Client: The target is the bacterial endoribonuclease YoeB: MGYKLKFSKYALKDAKRLEECGLDKKAKEILKILKENPYQNPPPYEKLKGNLRGKLSRRINIQHRIIYEVLDEEKIVKIYRMWTHYK

The starting minibinder is: MTEELLKEAKEEAISIVKTMASEEPERKGELDEILEELEGSDFSYDDEDGEVWVEFPEGNIEAAFNNIMPTVLVNVHEEVEEKLQ

Structure prediction before any mutation:
Amino acid sequence: MGYKLKFSKYALKDAKRLEECGLDKKAKEILKILKENPYQNPPPYEKLKGNLRGKLSRRINIQHRIIYEVLDEEKIVKIYRMWTHYK
Amino acid sequence: MTEELLKEAKEEAISIVKTMASEEPERKGELDEILEELEGSDFSYDDEDGEVWVEFPEGNIEAAFNNIMPTVLVNVHEEVEEKLQ
């Protein structure tokens, strides 16, 4: 069972930044998981709250995470951001 | 017409990379792979968030991280979003 990944322009900008700082390999590992099963556990993911309700988060490292949304019926994962979270 | 703007944006991205390939023959192999990815990519516009989204062919994650693909795509996505706002 597979999912299609769709990237926003913000996620594409984030991907370039991750490549420049050497985090692209880890990010790709997570994206491969999302293609196969965005709900796979382990590794764990977080359900976001508030204005990000309905989106999920997986850590690239302690500071960076991938923010995504799963459209289960369409089998689509929308990749919103792949960058730092503290702000 | 949203579909025409998306088609034009995709053609513009392809044209940019073709020009790079003609100007940088040492990179032609790399740029030809990028062209194949662009030609097979699906661009869509989501009215709810007002953003353009891209899906790479065969779910190719590597395309999102090469040093050319994101730069070219961001520019054309911004143009489409500006025209549709």

Where do they meet?

Consultant: The binder's second strand pairs with the target's strand at F7, near target K4, K6, K78 and Y80. Binder helix 3 lies against the target's helical surface around K28 and L31, and helix 4 runs past target K9, L12 and K13. The site mixes hydrophobic patches with many lysines. Every structure and outcome here comes from a computer model, with nothing measured in a lab.

Client: The first round changes the binder's N to E at position 67 and N to D at position 75. Does that compromise predicted binding?

Consultant: No, it improves it, and this becomes the baseline. Neither position, in a loop and helix 4 respectively, touches the target steadily before or after. Contacts don't explain the gain, though extra negative charge may suit the lysine-rich site.

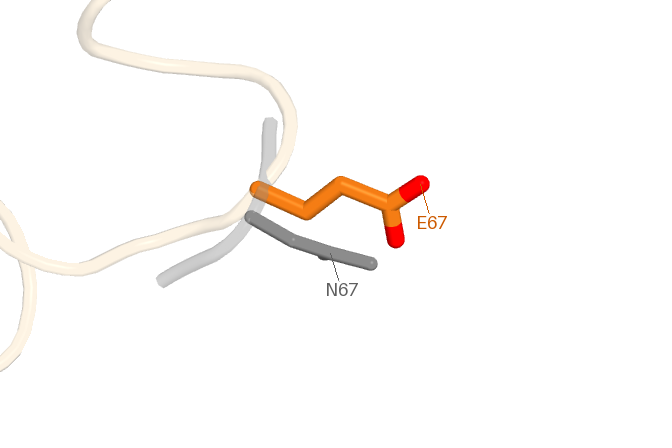
N to E at position 67, with no target residue near enough to draw; close-ups show old side chains in gray, new ones in orange and target residues in blue. Each close-up shows one of several predicted models, with close polar atoms joined by dashes; a bond that most other predictions lack is treated as absent in the text.

Client: With W to L at position 53 and V to R at position 54, is modelled binding tighter or looser than the baseline's?

Consultant: Far looser, with no reliable placement. In strand 2, W53 covers target K6, F7, S8, K78, I79 and Y80, while V54 hydrogen-bonds to target F7, backbone to backbone. Leucine may cover too little, or arginine may suit the hydrophobic surroundings poorly.

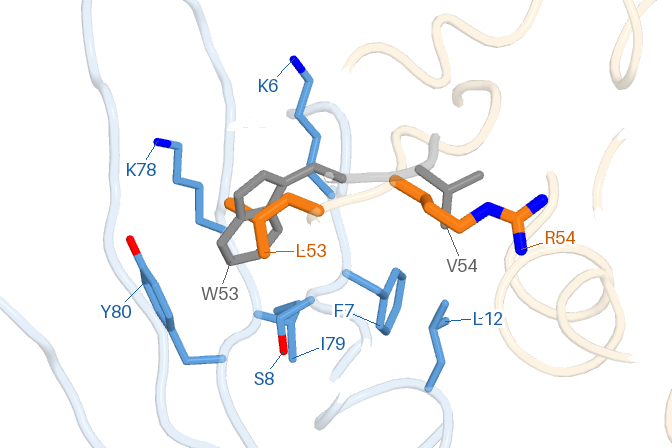
W to L at position 53 and V to R at position 54, with target F7, L12 and Y80.

Client: Consider W to F at position 53 and G to N at position 59. Do they raise, lower or preserve predicted binding?

Consultant: They raise it, and both carry forward. F53 keeps the tryptophan's contacts except target I79. In the loop, N59 retains glycine's backbone hydrogen bond to target K35 and adds bonds to the backbone of target Y3 and L5. That plausibly secures the strand's end, though neither change is isolated.

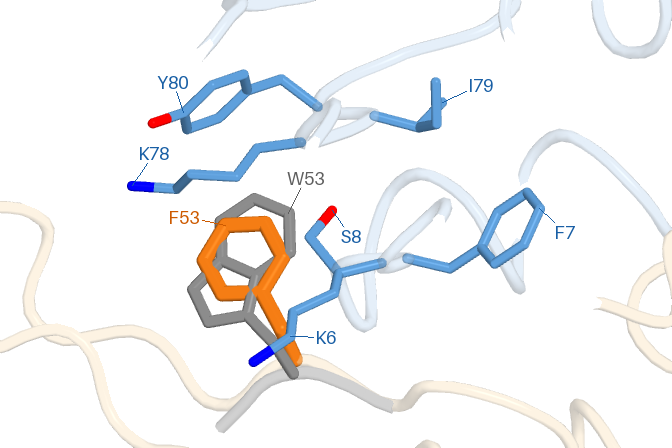
W to F at position 53, with target K6, F7, K78 and Y80.

Client: Do F to L at position 56 and E to Q at position 81 hurt predicted binding?

Consultant: Yes, severely. The loop's F56 touches target F7 and L12, whereas leucine reaches only F7. In helix 4, neutral Q81 gives up the salt bridge to target K9. Both losses may contribute.

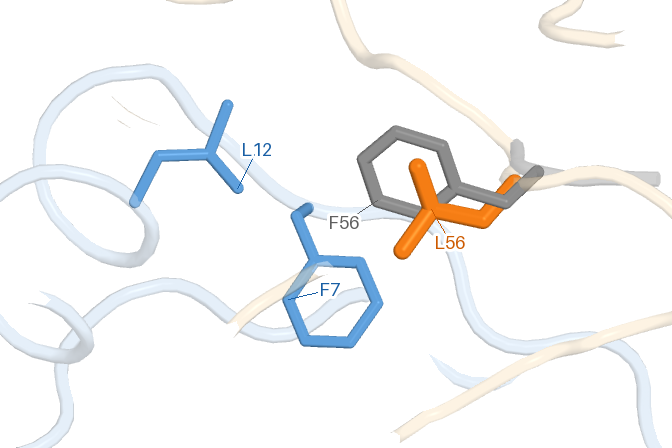
F to L at position 56, with target F7 and L12.

Client: Is the predicted grip tighter or looser with D to E at position 46 and F to V at position 65?

Consultant: Much looser, and the model cannot settle on a complex. D46 in strand 1 pairs with target K78, and F65 in helix 3 fills a patch including target A15, A27, L31 and M82. Valine may underfill it, or the longer acid may fit badly.

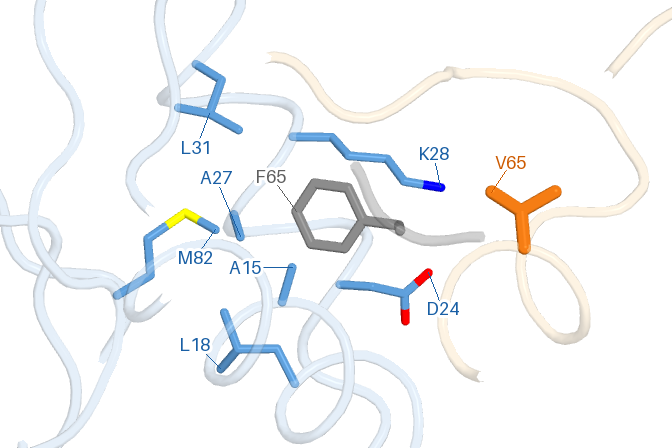
F to V at position 65, overlaid on the earlier pose, with target A15, L31 and M82.

Client: Take F to Y at position 53 and N to Y at position 59. What happens to computed binding?

Consultant: It plummets, leaving no dependable pose. Tyrosine adds a hydroxyl where F53 lies against the target's strands, and replaces N59's small hydrogen-bonding amide with a bulky ring. Either could disturb the fit.

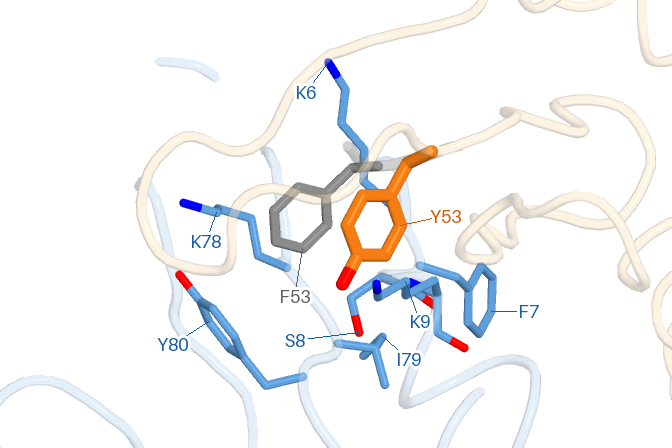
F to Y at position 53, overlaid on the earlier pose, with target K6, F7 and Y80.

Client: Do S to I at position 44 and P to Y at position 70 compromise modelled binding?

Consultant: Yes, they weaken it. In strand 1, isoleucine touches target K6 but cannot make serine's hydrogen bond. In helix 4, Y70 meets target K16 instead of L12, and binder L73 loses L12 too, suggesting the ring unsettles local packing.

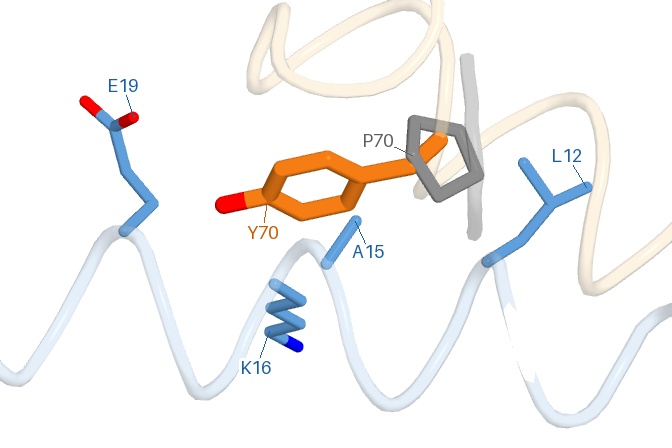
P to Y at position 70, with target L12 and K16.

Client: Does F to W at position 53, with F to L at position 65, tighten or loosen predicted binding?

Consultant: Neither; it about equals the baseline, which stays. W53 regains target I79. L65 keeps target K28, L31 and M82 but loses A15, L18, D24 and A27. Leucine seems adequate here, unless tryptophan offsets a cost.

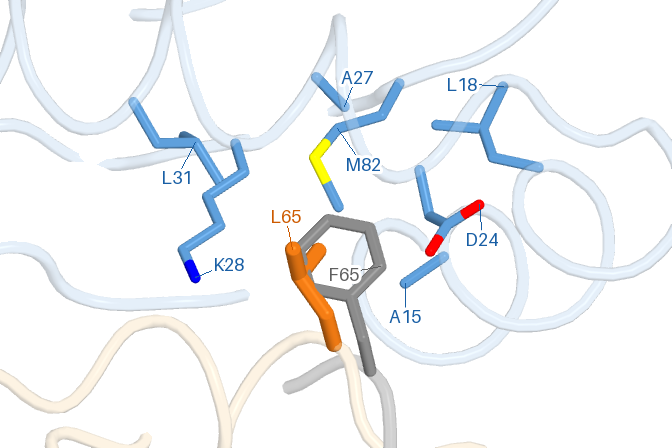
F to L at position 65, with target A15, K28, L31 and M82.

Client: Consider D to N at position 49 and E to Q at position 78. Where does predicted binding go?

Consultant: Sharply down, and the binder shifts. The loop's D49 has a salt bridge to target K78 and a hydrogen bond to target Y80; N49 holds neither. Binder E78 in helix 4 only grazes target K9, while Q78 bonds to target R65. Losing negative charge may unseat the binder.

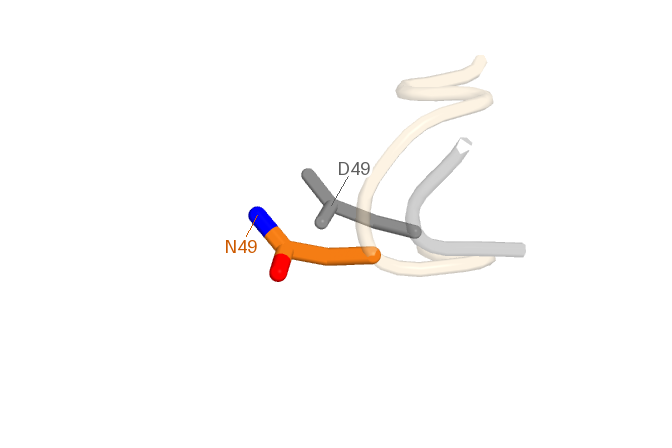
D to N at position 49, with the old binder overlaid on the new pose and no target residue near enough to draw.

Client: Does predicted binding suffer with S to P at position 44 and V to P at position 54?

Consultant: Yes, badly, and no convincing arrangement emerges. Proline lacks both the hydroxyl S44 offers target K6 and the backbone NH used in strand pairing, as between V54 and target F7. It probably distorts these strands.

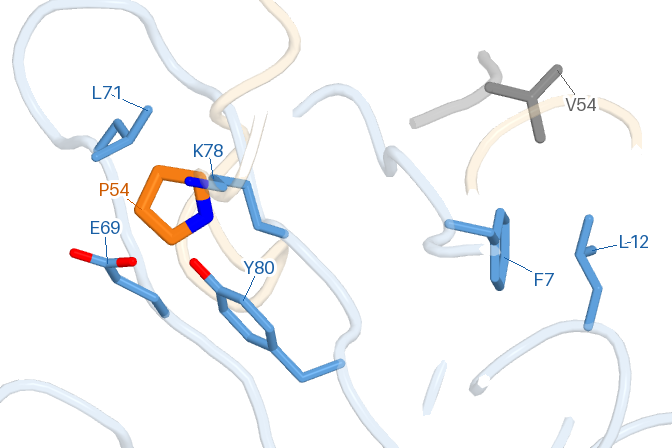
V to P at position 54, overlaid on the earlier pose, with target F7 and L12.

Client: Is modelled binding tighter or looser with D to E at position 46 and E to D at position 55?

Consultant: Far looser, without a trustworthy pose. D46 pairs with target K78, and strand 2's E55 with target K4. Both charges survive, so side-chain length or strand preference may matter. E46 has now appeared in two steep drops, but never alone.

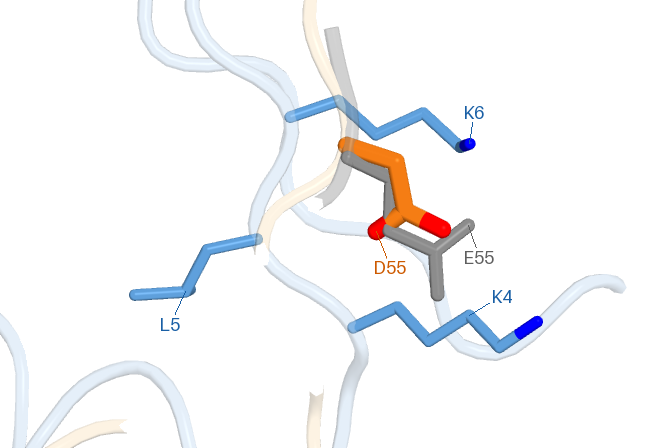
E to D at position 55, with target K4, L5 and K6.

Client: Take I to P at position 61 and F to K at position 65. Is predicted binding raised, lowered or preserved?

Consultant: Greatly lowered. I61 rests against target L5, K28, L31, K32 and K35; proline keeps only L31 and may distort helix 3. K65 forms a salt bridge with target D24 but abandons the hydrophobic patch, apparently a poor trade.

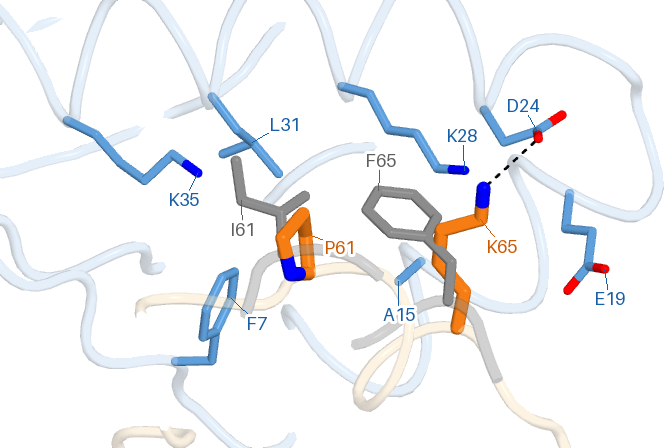
F to K at position 65 and I to P at position 61, with target D24, K28 and L31.

Client: Do P to V at position 70 and E to D at position 81 compromise computed binding?

Consultant: No, they roughly match the baseline and are not kept. Valine still touches target L12, and aspartate still pairs with target K9. A compact side chain and an acid seem sufficient, respectively.

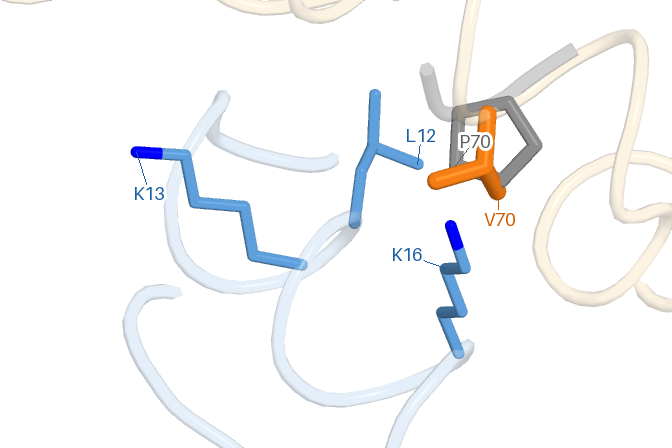
P to V at position 70, with target L12, K13 and K16.

Client: With L to E at position 73 and E to I at position 78, is a tighter or looser hold expected?

Consultant: A much looser one, with the binder's position uncertain. L73 in helix 4 leans on target L12, where a charge is probably unwelcome. Binder E78 only brushes target K9, but losing that acid could also matter.

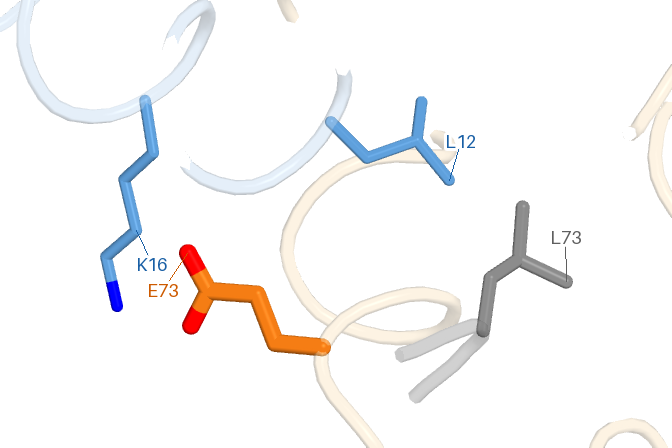
L to E at position 73, overlaid on the earlier pose, with target L12 and K16.

Client: Consider E to I at position 55 and E to K at position 67. What is the predicted effect on binding?

Consultant: It is about preserved, so the baseline stands. I55 still touches target K6 but loses the salt bridge to K4, which appears dispensable. K67 just skims target E19, so negative charge there seems optional too.

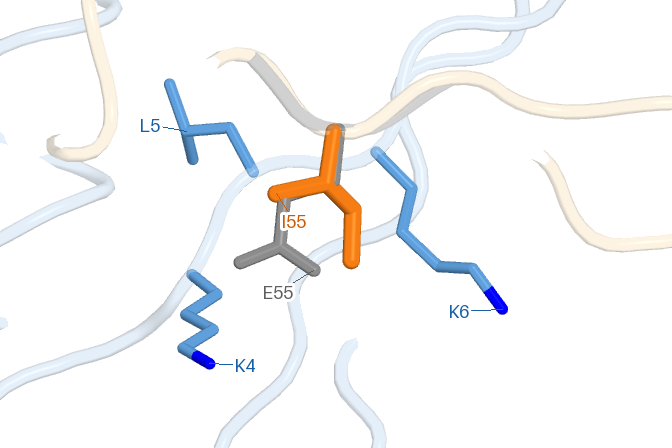
E to I at position 55, with target K4, L5 and K6.

Client: Do I to S at position 61 and F to L at position 65 harm predicted binding?

Consultant: Yes, they reduce it. S61 hydrogen-bonds to target K35 and touches F7 and L31, but loses L5, K28 and K32. L65 reaches only target A15 and K28. Since L65 is tolerated earlier, serine is the likelier cause, though that earlier variant also has W53.

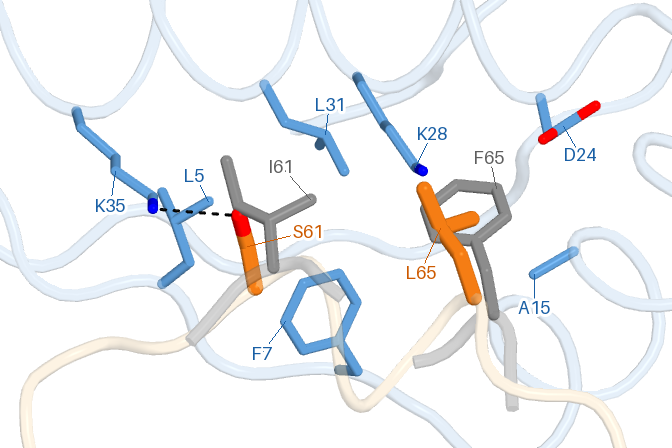
F to L at position 65 and I to S at position 61, with target L5, K28, L31 and K35.

Client: Is predicted binding tighter or looser with E to Y at position 55 and E to Y at position 81?

Consultant: Far looser, and no credible complex forms. The glutamates pair with target K4 and K9, which tyrosines cannot replicate. Because I55 is tolerated, the lost charge at 81 or the rings' bulk seems the better explanation.

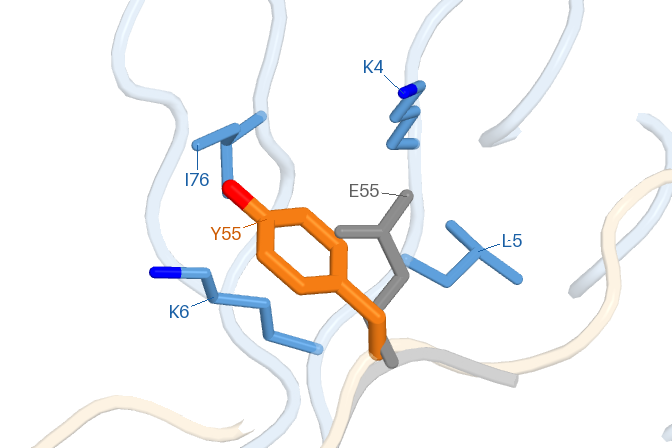
E to Y at position 55, with target K4, L5 and K6.

Client: Take D to E at position 49 and E to A at position 81. How does modelled binding respond?

Consultant: It falls. E49 pairs with target K55 instead of K78, and touches target Y80 without the hydrogen bond. A81 hardly reaches target K9. Precise placement of these acids appears to count.

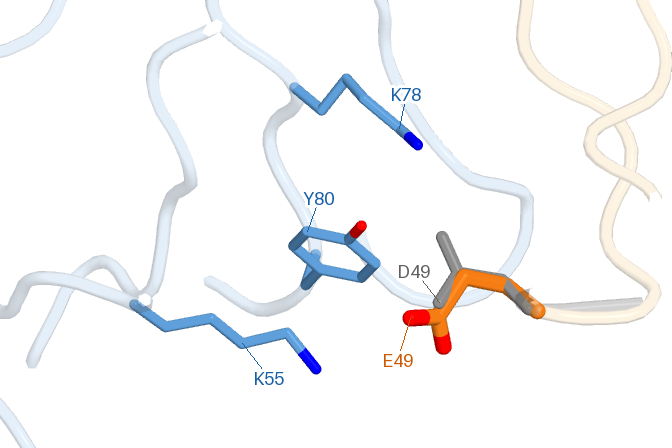
D to E at position 49, with target K55, K78 and Y80.

Client: Do E to L at position 51 and H to F at position 77 compromise predicted binding?

Consultant: No, they improve it, and both are kept. In strand 2, L51 retains glutamate's contact with target Y10 and adds Y80. In helix 4, F77 settles against target K9, which histidine only grazes. Tyrosine rings and lysine's hydrocarbon stem both offer nonpolar surface, so either change could be responsible.

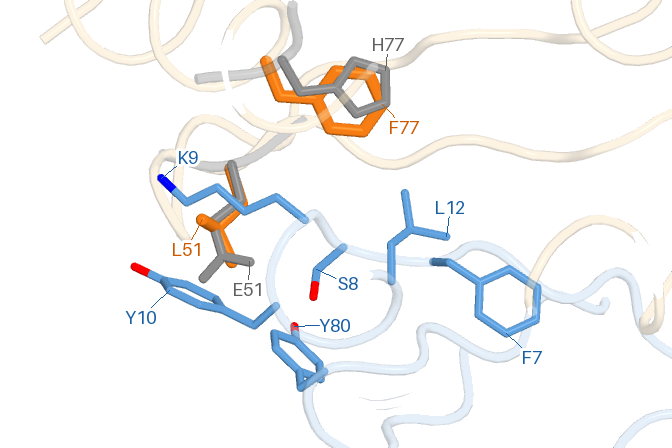
E to L at position 51 and H to F at position 77, with target K9, Y10 and Y80.

Client: Which design is best overall?

Consultant: That last one, carrying L51, F53, N59, E67, D75 and F77. It ranks far above the start, with a confidently predicted interface. Its sequence is: MTEELLKEAKEEAISIVKTMASEEPERKGELDEILEELEGSDFSYDDEDGLVFVEFPENNIEAAFNEIMPTVLVDVFEEVEEKLQ

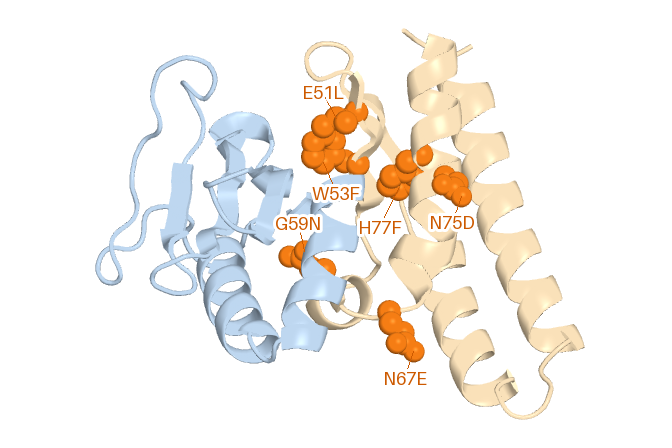
The final complex, with the target pale blue, the binder pale orange and side chains that differ from the start as orange spheres.

Client: What does this target want from a binder?

Consultant: With the caution that changes come in pairs, the predictions favor an intact strand pairing between binder V54 and target F7, flanked by F or W at 53 and F56, with N59 bonding to the target's backbone. They favor hydrophobic I61 and F or L at 65 near target L31, and compact P or V at 70 with L73 against target L12. L51 suits the target's tyrosines, and F77 its K9.

Around that core, they favor S44 at target K6, short acids at 46 and 49 facing target K78, and E or D at 81 facing target K9. Position 55 accepts E or I, and 67 either charge. They disfavor prolines in the strands or at 61, charges at 54, 65 or 73, tyrosine at 53, 55, 59 or 70, and removing the acids at 49 and 81.